The target is UPF0102 protein HC816_08590 from Cyanophyceae, possibly a single domain of it: MSHSFSRAELGQLGEQLVADWLIQQGWQILHRRWRCRWGELDLIAYQGANTSPESQQLSFVEVKTRSRGSWDQNGLLSITAAKQDKLWQSARLFLAQSPDLAEYPCRFDVALVSCRSSINHSAQKPQLSLQDYIVGAFS
The starting binder, a minibinder of 73 residues and the first reference, is: MYERLKRFFSERLKERGIEIEEGSPEERMYLETLEIMAEAAPNFEKTDELFDKYFKIFLKLRRMFLKRLRRRQ

Computed backbone of the complex, before any changes:
């Protein structure tokens, strides 16, 4: 009987994959799963320490992990207005608490991660890949 | 803390000619932001410099809020 991963475990693995990818792109991960009373921000990332001032950027990244490996071309439509409002309220709290970071431009990005089962049925980790990274997905 | 921060903000808004209409979505945003900042403030002893820094952040957040509000019209 093979091991199966819970939705929570797959979510964590997806977030880890995106965080690693962002680091490879030159971002610093400031926070993972930053919680407040209005919700949770999956990743908070910063870029600009080693670049020009106009490249300084704060990004709130929502990570969406889906099983089966196929992806809806309208992945942005799965983020409801209510969810966007909660993410915005959480970002406002973070910025209000972080005066030095609040001076940087900020945006909301969405990372789409697919999860596929191994063809050779085994106890190994599921196969995850970054399918798309949507810059400024909403505002 | 909340009342001190609110009084400071009210004075700075008046100086800039910014009026926030009672009962408006902007007022709700303003009062929520004050609550967040008052809760988050790390020190019980405050200076005008700290309050002014929070006010500048509020102005940025207000600008972003108003931009989002207009998109929903």
């Amino acid at each position: 009987m093979s091991h199966s991963f819970s939705r929570a475990e797959l979510g964590q693995l997806g977030e880890q994959l995106v965080a690693d990818w962002l680091i490879q792109q030159g971002w610093q991960i400031l926070h993972r799963r930053w919680r407040c009373r209005w919700g949770e921000l999956d990743l908070i990332a910063y870029q600009g320490a080693n670049t020009s001032p106009e490249s300084q950027q704060l990004s709130f990244v929502e990570v969406k992990t889906r099983s089966r490996g196929s992806w809806d071309q309208n992945g942005l439509l799965s983020i409801t207005a209510a969810k966007q409002d909660k993410l915005w309220q959480s970002a406002r709290l973070f910025l209000a608490q972080s005066p030095d970071l609040a001076e940087y431009p900020c945006r909301f990005d969405v990372a789409l991660v697919s999860c596929r089962s191994s063809i050779n049925h085994s106890a190994q980790k599921p196969q995850l890949s970054l399918q798309d990274y949507i810059v400024g997905a909403f505002s | 803390m909340y009342e001190r921060l609110k009084r400071f903000f009210s004075e700075r808004l008046k100086e800039r000619g910014i009026e926030i209409e009672e009962g408006s979505p902007e007022e709700r945003m303003y009062l929520e932001t004050l609550e967040i900042m008052a809760e988050a403030a790390p020190n019980f002893e405050k200076t005008d410099e700290l309050f002014d820094k929070y006010f500048k952040i509020f102005l940025k957040l207000r600008r972003m809020f108003l931009k989002r509000l207009r998109r929903r019209q």
Every structure here is a computed model, and every outcome is a predicted change in binding, not one measured in a laboratory.

The first mutant carries Y54W. Y54 sits on the binder's helix 3, where it only grazes the target's A96. The mutant ranks level with the reference, so the reference stays. In the model, W54 rests more firmly against A96 and hydrogen-bonds to its backbone, while nearby binder residues trade contacts: F44 gains Q97, but I57 loses P99. The likely reading is that the gains and losses roughly cancel.

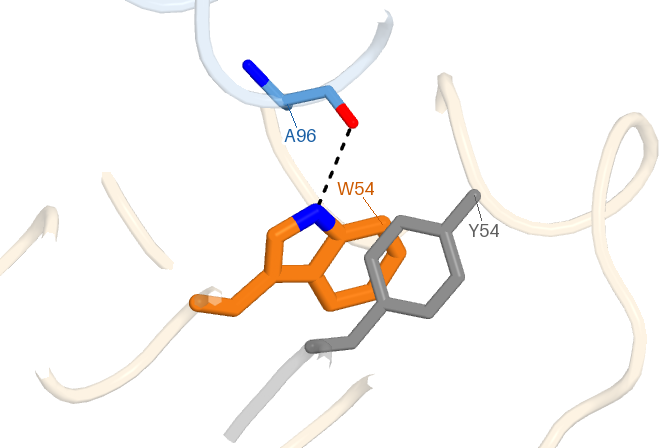
Close-up of Y54W beside the target's A96, with the old side chain in gray, the new one in orange and the target in blue. Only one of the repeated predictions is pictured each time, with dashes for its possible hydrogen bonds; the discussion ignores those that don't recur across predictions.

Next come two mutations together, M29V and K60R. M29, on helix 2, lies against the target's R92. K60, on helix 3, hydrogen-bonds to the backbone of A102 and Y104 and also touches A102. This mutant is expected to bind about as well as the reference, which is kept. V29 has no steady contact with the target, whereas R60 keeps the hydrogen bonds of K60 and adds one to the backbone of E103. Lysine and arginine are both long and positively charged, which probably makes that swap a mild one, though the pair cannot be separated here.

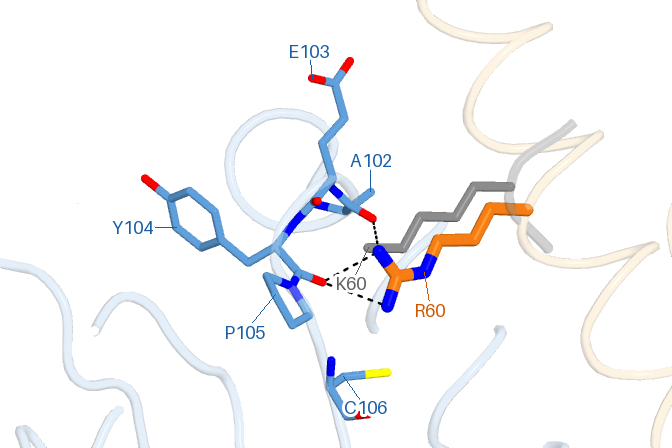
Close-up of K60R near the target's A102, E103, Y104, P105 and C106.

A40I changes a small helix 2 residue that sits against the target's Q97. The mutant ranks worse, and the reference is unchanged. I40 still touches Q97 and no other contact is seen to change, so the contacts do not explain the drop. One possibility is that the extra bulk of isoleucine is hard to accommodate.

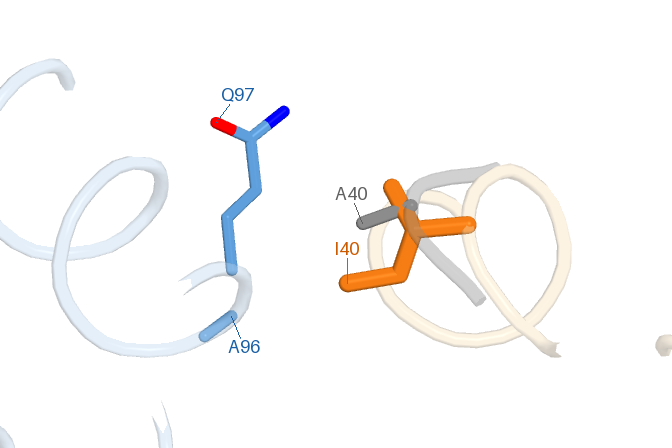
Close-up of A40I against the target's A96 and Q97.

The following mutant pairs M37F with K60N. M37, on helix 2, lies against A96 of the target; K60 is the helix 3 lysine with hydrogen bonds to the backbone of A102 and Y104. The double mutant is expected to be a far stronger binder, and both mutations are carried forward in a new reference. F37 stays on A96, while N60 merely skims A102 and Y104. Around them, T33 and I36 now reach R92, but I57 loses P99 and L61 loses L95. The larger apolar surface of phenylalanine may help, yet the contacts do not fully account for so large a gain, and neither mutation can claim it alone.

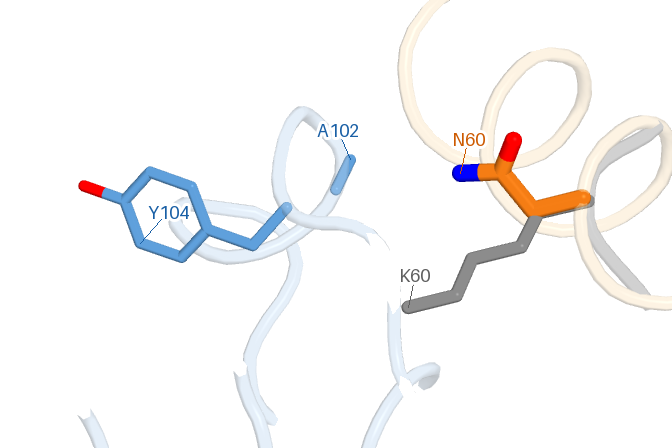
Close-up of K60N near the target's A102 and Y104, with the old binder laid onto the new pose.

Another pair follows, K56E and M64F, both on helix 3. K56 forms a salt bridge with the target's E103. M64 fits among W88, C106 and F108. The mutant ranks far worse, so the reference remains in place. E56 has no steady contact with the target, and F64 touches W88, C106 and S139 but no longer F108. Replacing lysine with glutamate puts a negative charge where the partner was also negative, a plausible source of trouble, but this mutant cannot show how much either mutation contributes.

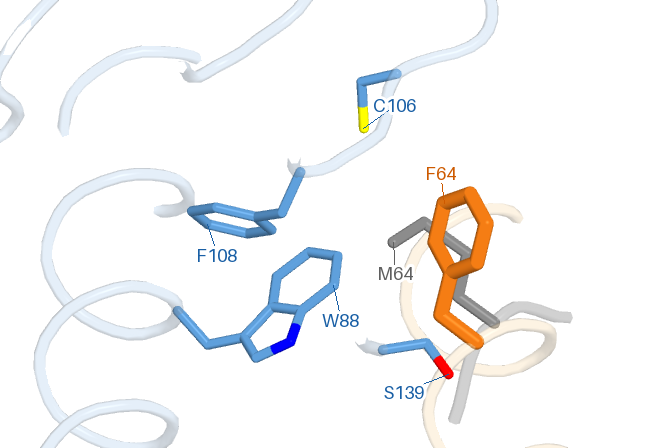
Close-up of M64F among the target's W88, C106, F108 and S139.

K56Q alters the same lysine, the one paired with E103, without touching M64. This mutant is expected to be a stronger binder and becomes the reference. Q56 gives up the salt bridge and lies against A102 instead, while N60 gains a hydrogen bond to the backbone of A102. The new contacts around A102 perhaps outweigh the lost charge pair.

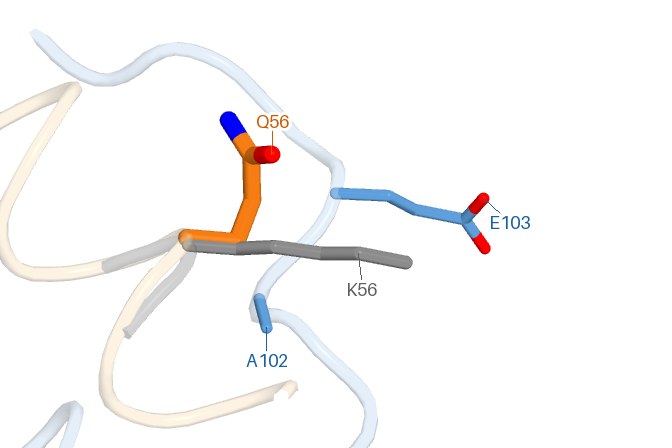
Close-up of K56Q near the target's A102 and E103.

K14R lies on helix 1, where K14 has no steady contact with the target. The mutant and the reference come out about equal, and the reference stays. R14 makes no steady contact either. A swap that preserves positive charge, at a position away from the interface, would be expected to matter little.

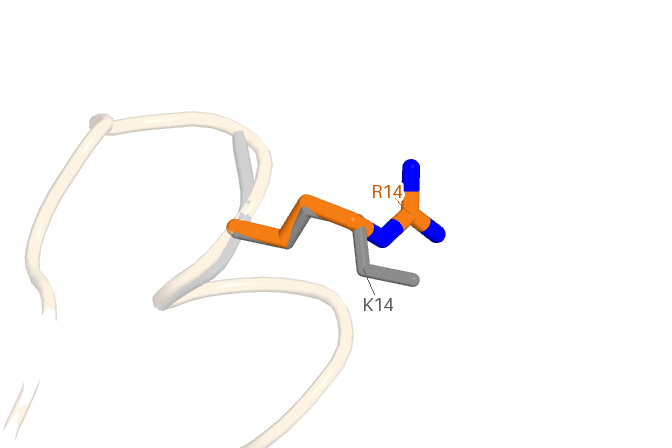
Close-up of K14R, with no target residue close enough to be drawn.

F65Q replaces an aromatic residue on helix 3 that rests against the target's W88. Predicted binding hardly moves, and the reference is retained. Q65 still touches W88. Elsewhere L61 gains L95 and F37 gains R92, while M64 loses F108 and R68 loses its salt bridge with D85. The preserved contact with W88 may be why the loss of an aromatic ring costs so little.

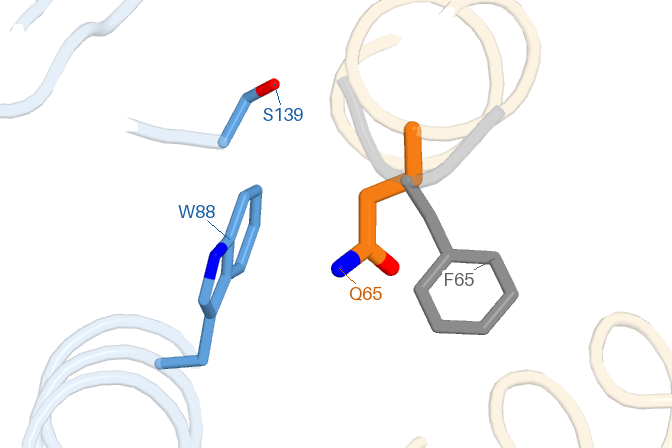
Close-up of F65Q near the target's W88 and S139.

Y54V returns to helix 3. In the current reference, Y54 lies against A96 and hydrogen-bonds to its backbone. The mutant is expected to be a far weaker binder, and the reference stands. The model gives no reliable placement for the complex, so no new contacts can be read from it. Valine is smaller and has no polar side-chain group, so it cannot replace that hydrogen bond, a likely part of the loss.

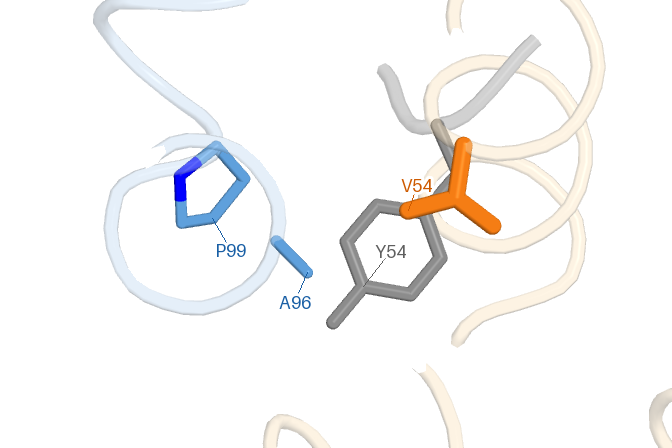
Close-up of Y54V near the target's A96 and P99.

Y54F is a subtler change at the same position: it keeps the aromatic ring but removes the hydroxyl with which tyrosine can bond to the backbone of A96. It too ranks far worse, leaving the reference as it was. Again the pose cannot be trusted in detail. Because the ring is retained, the missing hydroxyl is the natural suspect. That fits the earlier W54, which could still hydrogen-bond to A96 and held level in the starting design.

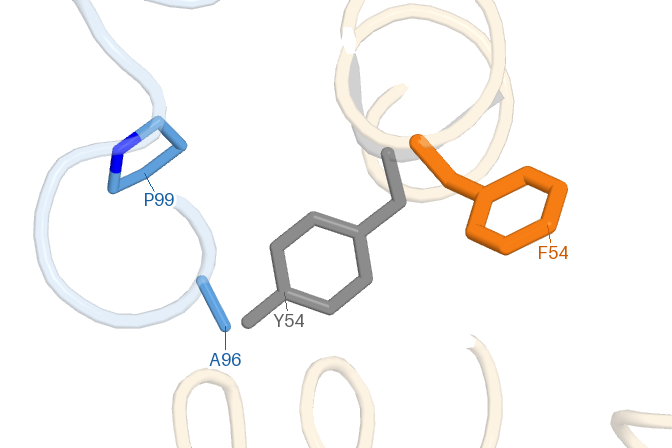
Close-up of Y54F near the target's A96 and P99, with the mutant laid onto the earlier design's pose.

E32R reverses a charge on helix 2, where E32 forms a salt bridge with the target's R92. Despite that, the mutant ranks about the same, and the reference is not replaced. R32 turns to other partners, lying against W38 and Q89 and hydrogen-bonding to Q89. These contacts probably compensate for the lost salt bridge.

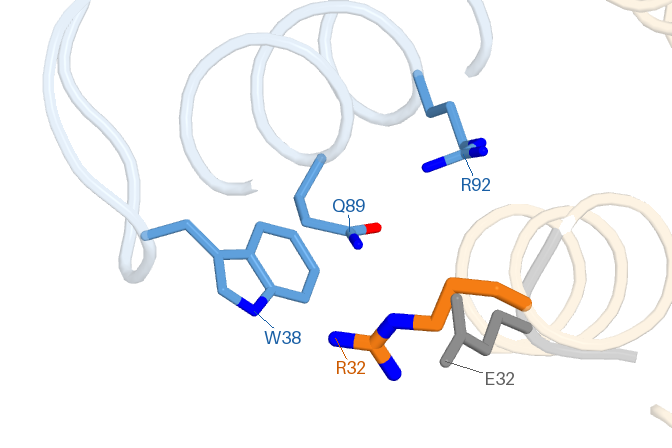
Close-up of E32R near the target's W38, Q89 and R92.

L61N and R68E arrive together on helix 3. L61 contacts W88 and R92, while R68 forms a salt bridge with D85 and hydrogen-bonds to the backbone of S139. The double mutant is expected to be a far weaker binder and is not carried forward. N61 keeps W88 and hydrogen-bonds to R92, but E68 has only slight contact with Q84 and S139. A negative side chain near D85 is likely to be unfavorable, although the pairing leaves the share of each mutation open.

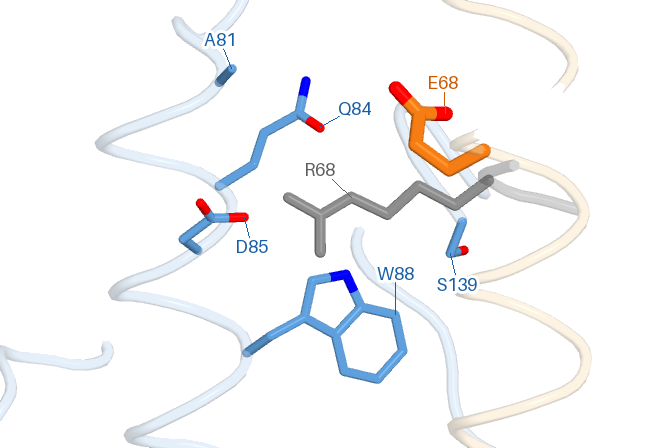
Close-up of R68E near the target's A81, Q84, D85, W88 and S139.

M64F is now tried by itself. M64 still sits against W88, C106 and F108. The mutant ranks far worse, and the reference holds. F64 touches W88, C106 and S139 but not F108, and the neighboring F65 loses W88. The rigid aromatic ring may suit this site less well than methionine's flexible chain. This result also shows that M64F is enough on its own to produce a large predicted loss like that of the earlier pair with K56E.

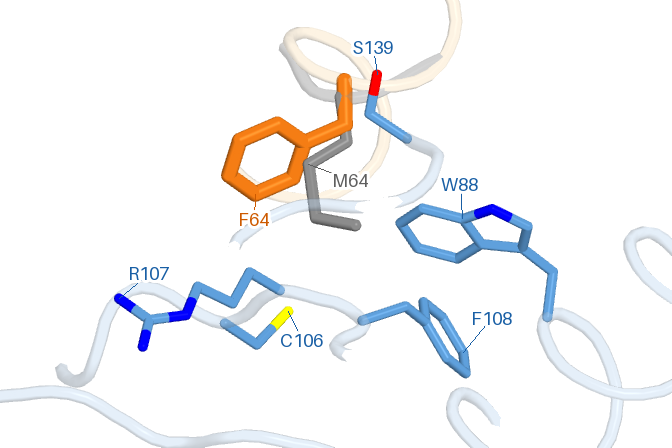
Close-up of M64F alone, among the target's W88, C106, R107, F108 and S139.

M64Q keeps a flexible chain of similar length at that position but makes it polar. The mutant is expected to be a weaker binder, and the reference stays. Q64 hydrogen-bonds to the backbone of C106 but gives up the apolar contacts of M64 with W88, C106 and F108. One hydrogen bond probably does not repay that loss.

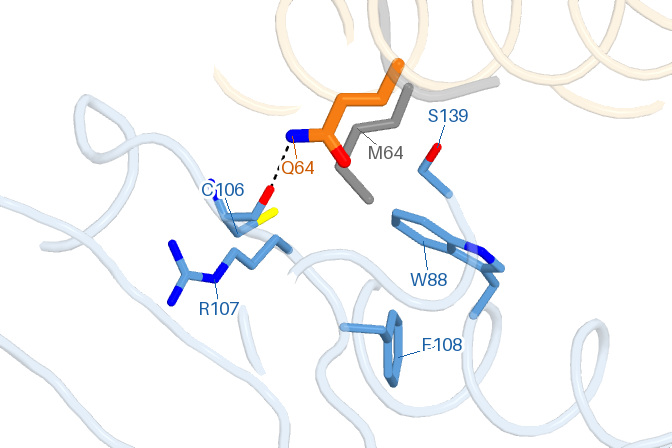
Close-up of M64Q near the target's W88, C106, R107, F108 and S139.

K53E and N60S come next, both on helix 3. K53 forms a salt bridge with D100 and lies against P99 and A102; N60 hydrogen-bonds to the backbone of A102. This mutant ranks far worse, so neither mutation is kept. The whole pose shifts: E53 pairs with the target's R32 but lies close to the like charge of D20, and S60 hydrogen-bonds to Q12. Glutamate cannot keep the salt bridge to the negative D100, which may help to dislodge the binder, but the effect of N60S is not separated.

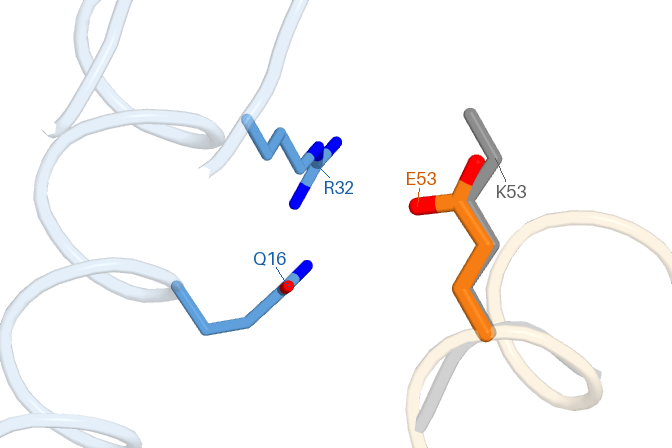
Close-up of K53E near the target's Q16 and R32, with the old binder laid onto the new pose.

L50F and L61G change two helix 3 leucines. L50 rests on P99, and L61 on W88 and R92. The mutant is expected to be a far weaker binder, and the reference is kept. F50 remains on P99, whereas G61 makes only marginal contact with R92. Glycine has no side chain to fill the space beside W88, a probable cause of at least some of the loss, though the two mutations were not tested apart.

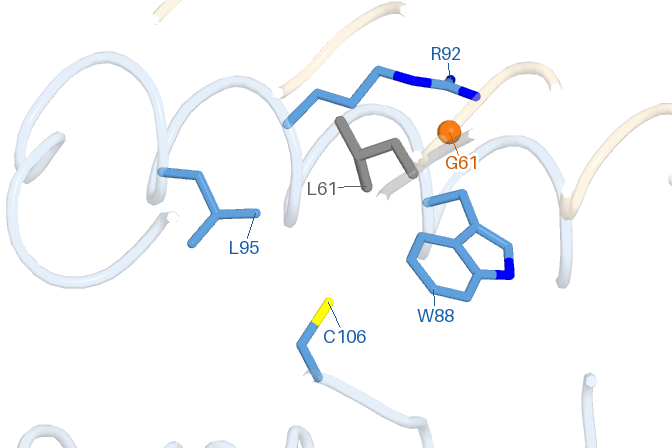
Close-up of L61G near the target's W88, R92, L95 and C106.

T33W and L61I are combined across two helices. T33, on helix 2, touches R92 and hydrogen-bonds to it; L61, on helix 3, covers W88 and R92. The mutant ranks worse, and the reference does not change. W33 spreads over W88, R92 and L95 but loses the hydrogen bond, while I61 keeps only W88. Added aromatic surface apparently does not make up for what is lost nearby, and the two contributions cannot be divided.

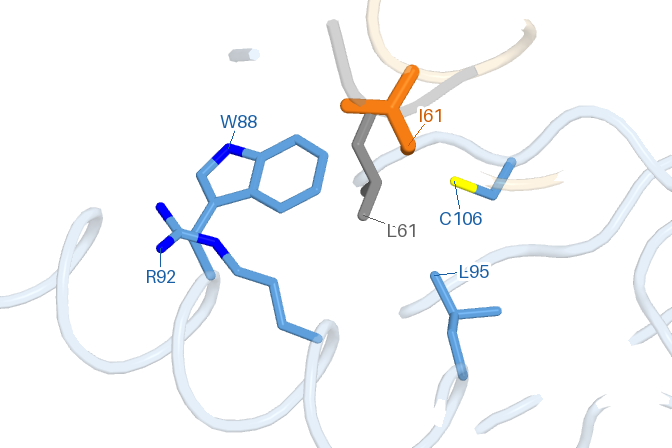
Close-up of L61I near the target's W88, R92, L95 and C106.

A40V revisits helix 2, where A40 now lies against A96. The mutant is expected to be a stronger binder, and V40 enters the new reference. It touches both A96 and Q97. L61 also gains a hydrogen bond from its own backbone to W88, although N60 loses the one to A102. Valine's modest extra apolar surface is a reasonable explanation. Isoleucine ranked worse here, but that was before F37 was present, so the two results are not a direct comparison.

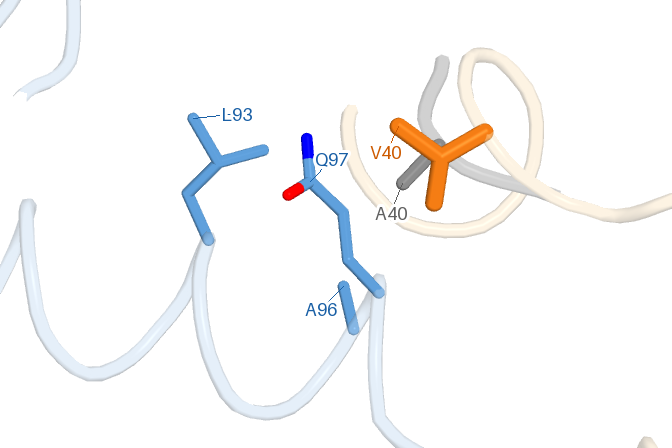
Close-up of A40V near the target's L93, A96 and Q97.

E32N removes the charge from E32, which in this reference has only a loose contact with R92. The mutant ranks worse, and the reference survives. N32 touches R92 just as loosely. Elsewhere M29 loses W88 and R68 no longer lies against D85, while N60 regains its hydrogen bond to A102. These mixed changes do not clearly explain the drop, and loss of negative charge is a doubtful reason, since E32R ranked level earlier.

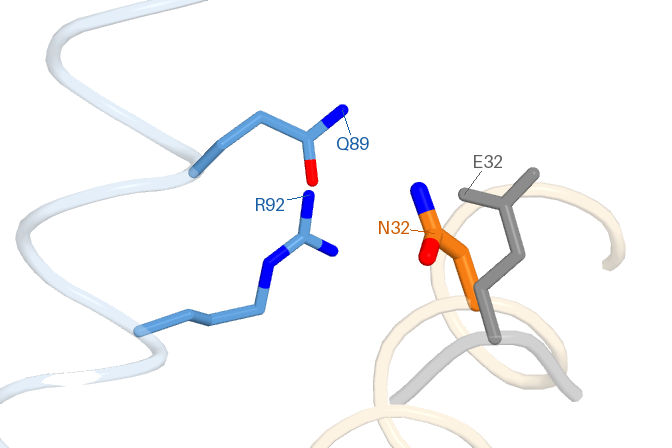
Close-up of E32N near the target's Q89 and R92.

The best design overall is therefore the last reference, which carries M37F, A40V, K56Q and K60N and is predicted to bind far more strongly than the start: MYERLKRFFSERLKERGIEIEEGSPEERMYLETLEIFAEVAPNFEKTDELFDKYFQIFLNLRRMFLKRLRRRQ

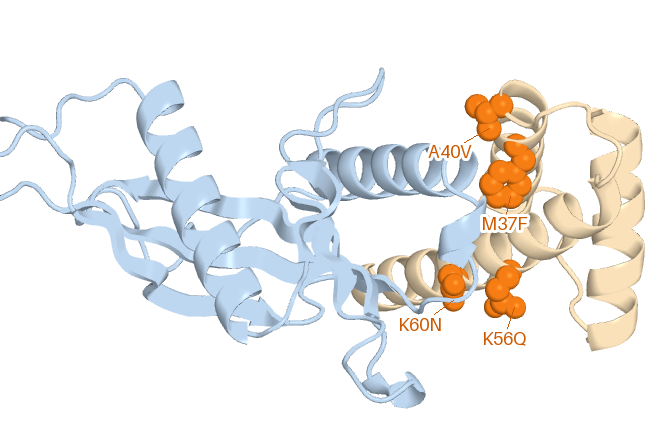
The whole final complex, with the target in pale blue, the binder in pale orange and the side chains that differ from the start as orange spheres.

What the predictions favor for this target is a two-helix surface that is apolar at its center and carries well-placed charges at its edges. On helix 2, position 37 does well with phenylalanine against A96, though its benefit was seen only together with K60N. Position 40 favors a small apolar residue: valine improves on alanine in the later design, while isoleucine ranked worse in the starting one. T33 and I36 sit on R92, and replacing T33 with tryptophan gave no benefit in the one pair that tried it. Position 32 is harder to read, since arginine is tolerated and asparagine is not.

On helix 3, position 54 calls for an aromatic side chain that can also hydrogen-bond to the backbone of A96. Tyrosine does this, and tryptophan held level in the starting design; phenylalanine and valine are best avoided. Position 64 favors methionine, flexible and apolar, over either phenylalanine or glutamine. L61 covers W88 and R92, and every mutant that changed it ranked worse, though always alongside a second mutation. Position 65 is more forgiving, as glutamine can stand in for phenylalanine.

Charge deserves similar care. K53 faces D100 and R68 faces D85, so positive side chains are sensible at both, and the pairs that introduced glutamate there ranked far worse. Position 56, near E103, does better with neutral glutamine than with lysine; glutamate looks unwise but was tried only beside the harmful M64F. At position 60, asparagine belongs to the best design, while arginine and serine were seen only in other pairs, so its own contribution remains uncertain.